# Shaping a nanobody against an XRE family regulator

This site on a bacterial XRE family transcriptional regulator poses a mixed chemical problem: its helices expose greasy side chains next to an arginine and to loops bearing acidic groups. A binder must cover the nonpolar surface without stranding the charges around it.

Target sequence: MMTTKISEIISKYRGDKSLRDFATDLSEKMPESISHQTIKNWEEGIKPQYYTILAIFITYDDWRGAFALEILRVLKPELYKPDPIKSA

Starting nanobody (VHH): QVQLQESGGGLVQAGGSLRLSCAASGSPISLYISTWYRQAPGKQREWVATMYRGGSTDYASSVEGRFTLSRDNAKNTVYLQMNSLKPEDTAVYYCNLLSLFGDYWGQGTQVTVSS

Co-folded model of the target and the binder:
């Protein structure tokens, strides 16, 4: 399920941070803030907007970019090609 | 097509050091998120350390302070320096390179730490 995968990715990168702290971290260099309610909505099954996640990926070259990359793989699975050596 | 070769594993006594290498070909390694995993016999694969595209790093708590990632873009290689090795670090170590369009894995390199 997309919802389960996205919730798992958020949990992985958020760890012990509150939703507000996580949202603050993602918003740091963004032109528009990402609210803690937006993060909660994603955890609860509201599909993230592609352009929002793409903007995070482009903005950050640290863990925030990695977070966005993992979300993008769920949103656009047709772009992902498994490693042939490990996919067997 | 990106190909990975891990190297640098071996047998070492507790307290010793090893440096693992993950050499890539086919694409600049700096475009990828580089991650080391390890798997001991009969156990699940365990995350060890990640270097992000910009060069910042994160480590599993079990290895923080003992293991250090570095990257040499000219050699297209990521290194895992492993110091103060313990028998519990014994495992096959795998390098993974992740991008938007897929990921790549090496075949693994064995690290064995004896007491």
């Amino acid at each position: 399920m997309m919802t389960t995968k996205i919730s798992e990715i958020i949990s992985k990168y958020r760890g012990d941070k509150s939703l507000r702290d996580f949202a603050t971290d993602l918003s740091e260099k963004m032109p528009e803030s990402i609210s803690h309610q937006t993060i909660k909505n994603w955890e609860e099954g509201i599909k993230p907007q592609y352009y929002t996640i793409l903007a995070i990926f482009i903005t950050y070259d640290d863990w925030r970019g990695a977070f966005a990359l993992e979300i993008l793989r769920v949103l656009k699975p047709e772009l992902y090609k498994p490693d042939p050596i490990k996919s067997a | 097509q990106v190909q990975l070769q891990e190297s640098g594993g071996g047998l070492v006594q507790a307290g010793g050091s090893l440096r693992l290498s993950c050499a890539a070909s086919g694409s600049p390694i700096s475009l990828y998120i580089s991650t080391w995993y390890r798997q001991a016999p009969g156990k699940q694969r365990e995350w060890v350390a990640t270097m992000y595209r910009g060069g910042s790093t994160d480590y599993a708590s079990s290895v923080e302070g003992r293991f250090t990632l570095s990257r040499d873009n000219a050699k297209n290689t990521v290194y895992l320096q492993m110091n103060s090795l313990k028998p519990e670090d014994t495992a096959v170590y795998y390098c993974n390179l992740l991008s938007l369009f897929g990921d790549y894995w090496g075949q693994g390199t064995q690290v064995t730490v004896s007491s």

All structures and binding effects here are computed, not measured, and may be mistaken. Numbering runs sequentially along each chain rather than by an antibody scheme. Each step is compared with the parent sequence, the best design so far, and every replacement is in the binder.

Step 1. Binder G54 in CDR2 shares a backbone hydrogen bond with target D61, and L100 in CDR3 rests on target L72. How would binding shift with G54D/L100K? Prediction: It would likely weaken greatly. The binder moves, K100 reaches target F57 and Y80, and D54 sits beside target D62. Repulsion between these acids is plausible, though neither replacement is tested alone.

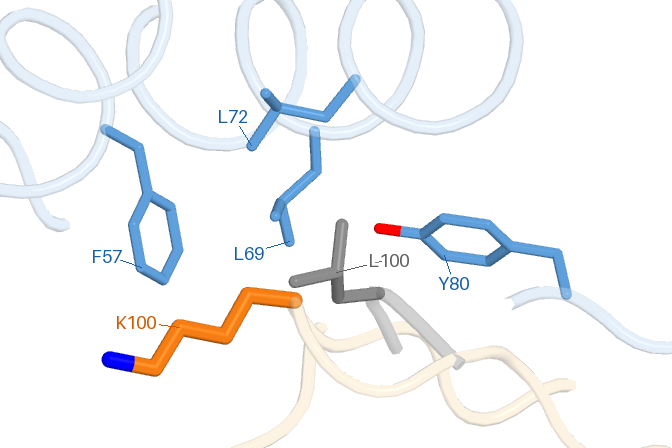
L100K near target F57, L69, L72 and Y80, with the old side chain gray, the new one orange and target residues blue. Only one of the repeated predictions is pictured each time, with dashes for its possible hydrogen bonds; the discussion ignores those that don't recur across predictions.

Step 2. Binder Y52 in CDR2 lies against target D62, W63 and A66, while F101 in CDR3 meets target L79 and the K81 backbone. Would Y52Q/F101L count as affinity-maturing? Prediction: No, it erodes affinity severely. No reliable bound arrangement emerges, so the cost of losing either ring is unclear.

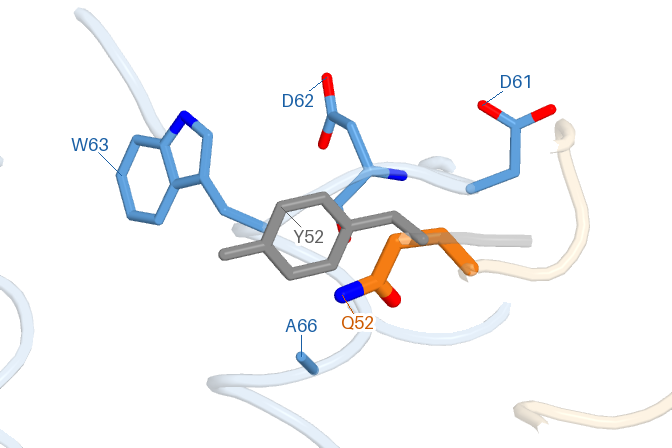
Y52Q beside target D61, D62, W63 and A66.

Step 3. Binder S99 in CDR3 only grazes target L69 and R73. Is the effect of S99Y on affinity positive, negative, or null? Prediction: Negative. The tyrosine reaches target F57, but backbone hydrogen bonds to target K81 and D83 disappear. Accommodating the ring may distort the loop.

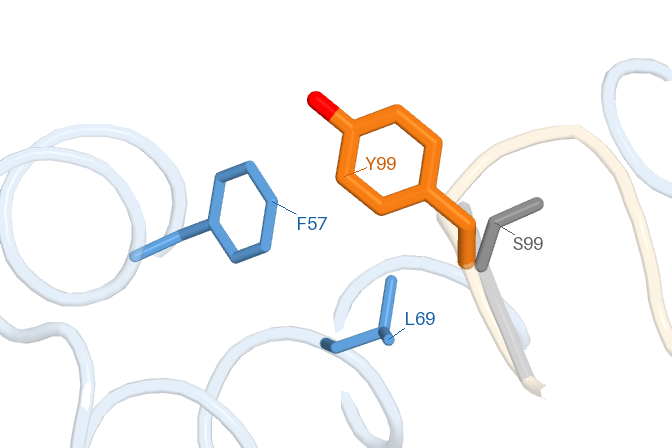
S99Y with target F57 and L69.

Step 4. Binder Y104 in CDR3 brushes target D83. What is the net effect of Y104V on binding? Prediction: Essentially none, and the parent sequence stays. Valine makes no lasting contact, and the binder shifts, moving L100 from target L72 to F57 and L69. The ring at 104 appears dispensable.

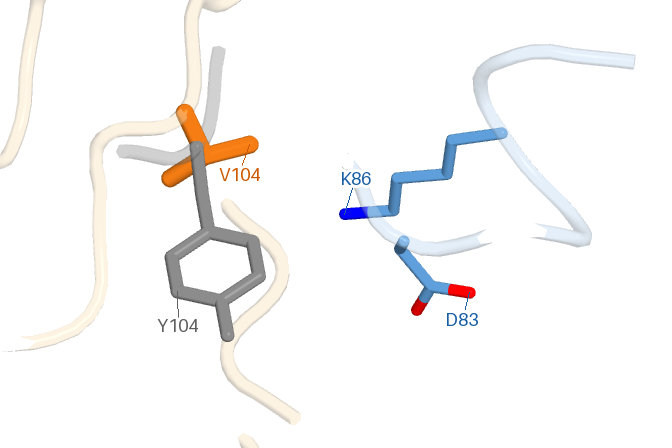
Y104V with target D83 and K86.

Step 5. Binder L100 leans on target L72. What happens to binding when the binder carries L100Y? Prediction: It probably deteriorates. Tyrosine touches target L69, L72 and L79, yet hydrogen bonds to target K81 and D83 are lost. Its bulk may keep the rest of CDR3 from settling.

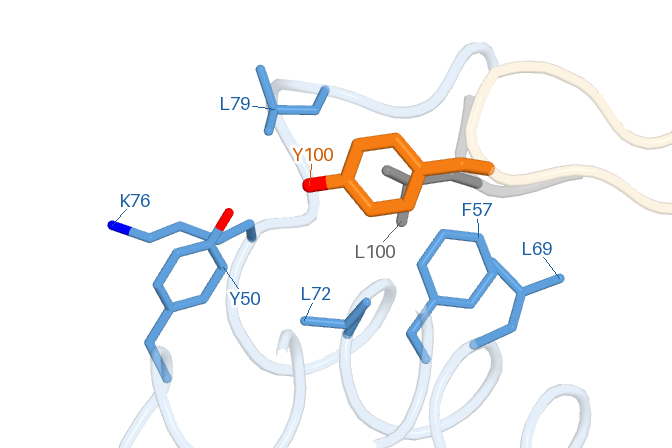
L100Y among target F57, L69, L72 and L79.

Step 6. In CDR2, binder R53 lies against target F57, hydrogen-bonds to the backbone of target F57 and Y60, and pairs its own backbone with that of target D61. Binder S56 skims target D62. How would binding shift with R53T/S56I? Prediction: It would likely weaken greatly. The binder cannot be placed with confidence. Threonine is probably too short for arginine's bonds, although S56I may contribute.

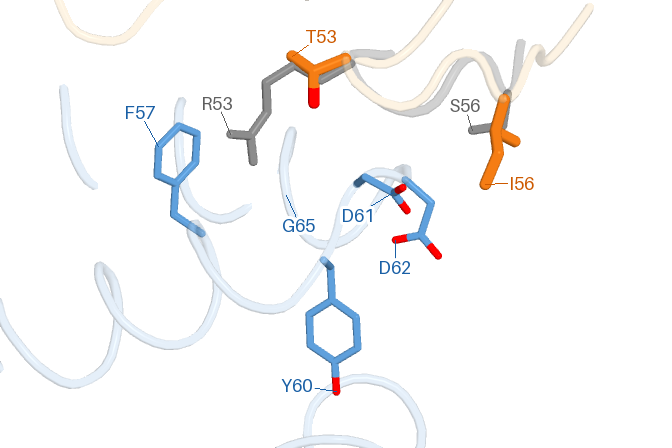
R53T/S56I near target F57, Y60, D61 and D62.

Step 7. Binder L100 contacts target L72. D103, also in CDR3, touches and hydrogen-bonds to target Y80 and shares a backbone bond with target D83. Would L100V/D103H mature affinity? Prediction: No, it erodes affinity. V100 meets target F57, and H103 hydrogen-bonds to target R73. Contacts with target K81 and K86 are lost, but the blame cannot be assigned to either replacement.

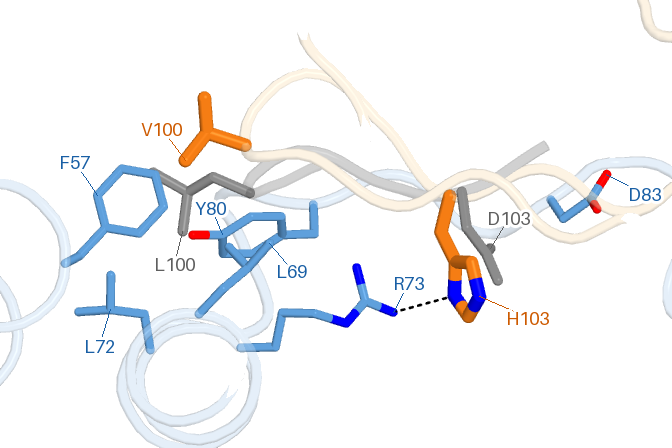
L100V/D103H with target F57, L72, R73, Y80 and D83.

Step 8. In CDR3, binder S99 lightly contacts target L69 and R73, as G102 does target Y80 and K81. Is the effect of S99Y/G102T positive, negative, or null? Prediction: Negative. Neither new side chain gains much contact, and binder L100 trades target L72 for F57. Binder D103 gains a salt bridge to target R73, but the added bulk seems to rearrange the loop unprofitably.

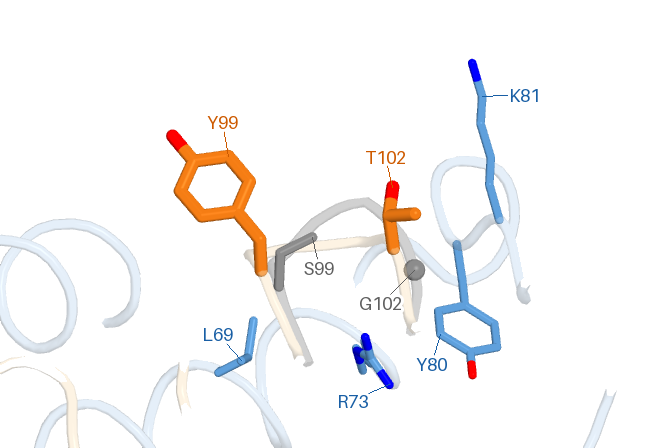
S99Y/G102T near target L69, R73, Y80 and K81.

Step 9. Binder L98 in CDR3 presses against target L69 and R73, and F101 contacts target L79 and the K81 backbone. What is the net effect of L98G/F101L? Prediction: A net gain in binding, so this becomes the parent sequence. Both new residues make only glancing contact. The binder repositions: I33 reaches target L69, R53 settles against target D61, and the S99 backbone bonds to target Y80. Trimming the loop may permit a better fit, though the credit belongs to the pair.

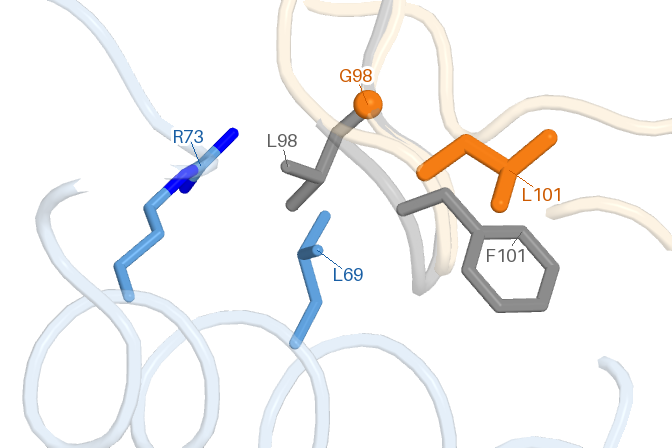
L98G/F101L near target L69 and R73, with the old binder laid onto the new pose.

Step 10. Binder Y52 covers target D62, W63 and A66, while D103 now forms a salt bridge with target R73 and touches target Y80. What happens to binding with Y52K/D103R? Prediction: It probably deteriorates sharply. No dependable complex emerges. Losing the ring and facing target R73 with another positive charge could both hurt.

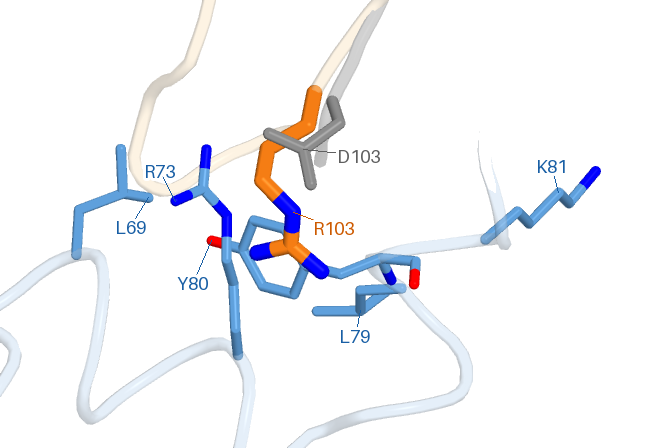
D103R near target R73 and Y80, with the variant laid onto the earlier design's pose.

Step 11. Binder R53 contacts target F57 and D61 and hydrogen-bonds to the target backbone at F57, Y60 and D61. How would binding shift with R53F? Prediction: It would likely weaken greatly. Phenylalanine keeps the packing and the backbone pairing with target D61, but the other two bonds vanish and the binder moves. This suggests that the position needs a side chain that donates hydrogen bonds.

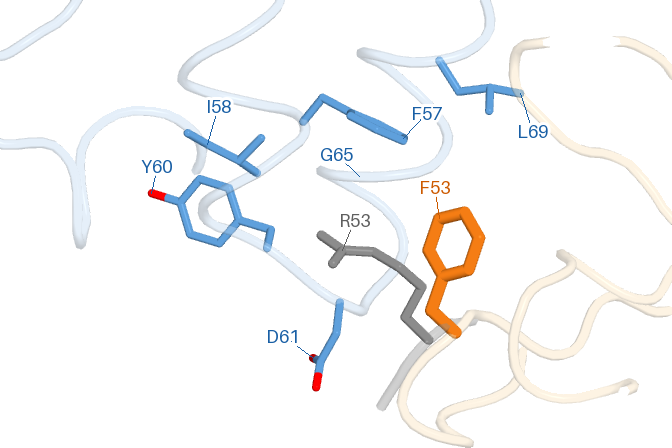
R53F among target F57, I58, Y60 and D61.

Step 12. Binder Y52 rests on target D62, W63 and A66. Would Y52E be an affinity-maturing replacement? Prediction: No, it erodes affinity severely. Glutamate bonds to the backbone of target A66 but leaves target W63, and binder R53 loses its backbone bond to target D61. An acid against target D61 and D62 is probably unfavorable.

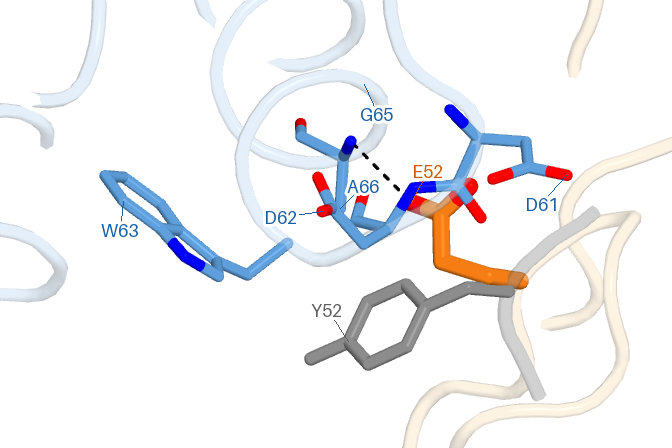
Y52E beside target D61, D62, W63 and A66.

Step 13. The parent sequence still sets Y52 against target D62, W63 and A66. Is the effect of Y52F positive, negative, or null? Prediction: About null, and tyrosine is retained. Phenylalanine makes the same contacts, suggesting that the ring matters and the hydroxyl adds little.

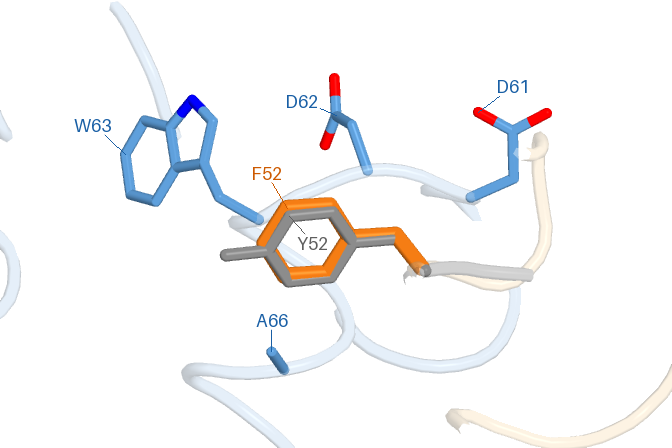
Y52F beside target D61, D62, W63 and A66.

Step 14. Binder I33 in CDR1 sits against target A66 and L69. What is the net effect of I33Q? Prediction: A large net loss in binding. Glutamine touches the same residues, so the contacts alone do not explain it. Burying a polar amide against nonpolar side chains is a likely cost.

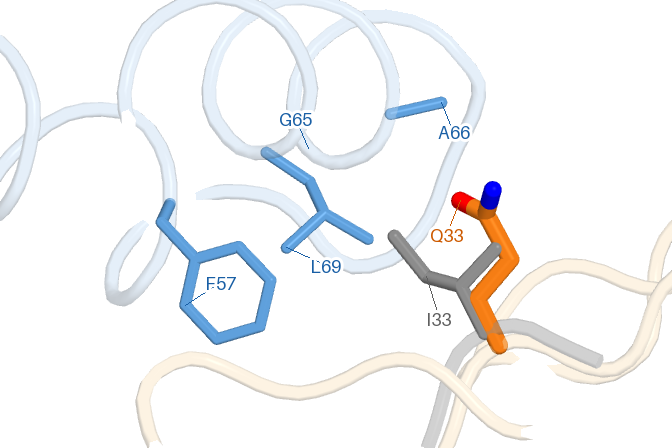
I33Q near target F57, G65, A66 and L69.

Step 15. Binder Y52 contacts target D62, W63 and A66, and S56 just reaches target D62. What happens to binding with Y52W/S56T? Prediction: It probably deteriorates sharply. The binder finds no convincing placement. Tryptophan may be too large for a space that accepts tyrosine or phenylalanine, but an effect of S56T cannot be excluded.

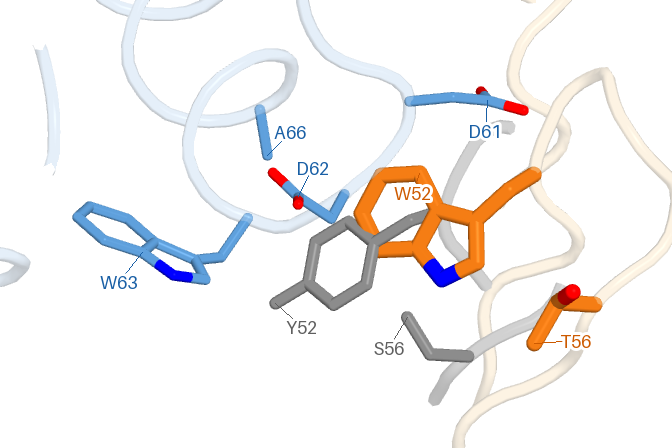
Y52W/S56T with target D61, D62, W63 and A66.

Step 16. Binder L100 now lies against target L54 and F57, with its backbone bonded to target Y80. How would binding shift with L100P? Prediction: It would probably strengthen, and the replacement is kept. Proline preserves those contacts and adds target L72. Its compact ring may fill the nonpolar patch while steadying the loop.

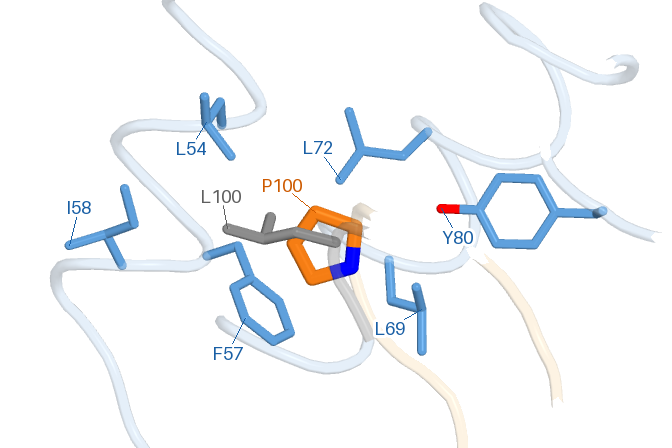
L100P among target L54, F57, L72 and Y80.

The best design overall carries L98G/L100P/F101L, from steps 9 and 16. It is predicted to bind far better than the starting nanobody, and its interface is modelled with confidence.

Final sequence: QVQLQESGGGLVQAGGSLRLSCAASGSPISLYISTWYRQAPGKQREWVATMYRGGSTDYASSVEGRFTLSRDNAKNTVYLQMNSLKPEDTAVYYCNLGSPLGDYWGQGTQVTVSS

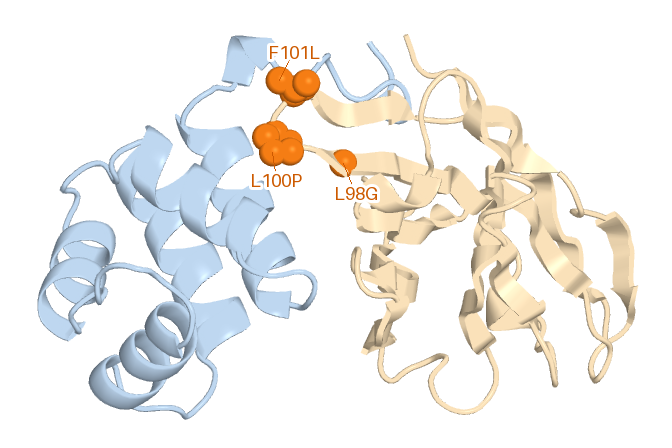
The final complex, with the target pale blue, the binder pale orange and side chains that differ from the start as orange spheres.

For this target, the predictions favor a nonpolar side chain at binder position 33, against target F57, A66 and L69. They favor tyrosine or phenylalanine at 52, against target W63 and its neighbors, and arginine at 53 to bond with the target backbone. In CDR3 they prefer G98 and L101 together, with proline at 100 on target L54, F57 and L72. The final model also pairs binder D103 with target R73, and binder framework residue R45 with target D83.

The predictions disfavor glutamine at 33, an acid at 52 and a ring in place of R53, as well as tyrosine at 99 or 100 in the starting loop. Paired replacements suggest, less firmly, avoiding an acid at 54 or a positive charge at 103. Extra bulk is no guarantee of better predicted binding: here the preferred design keeps its CDR1 and CDR2 anchors and makes CDR3 more compact.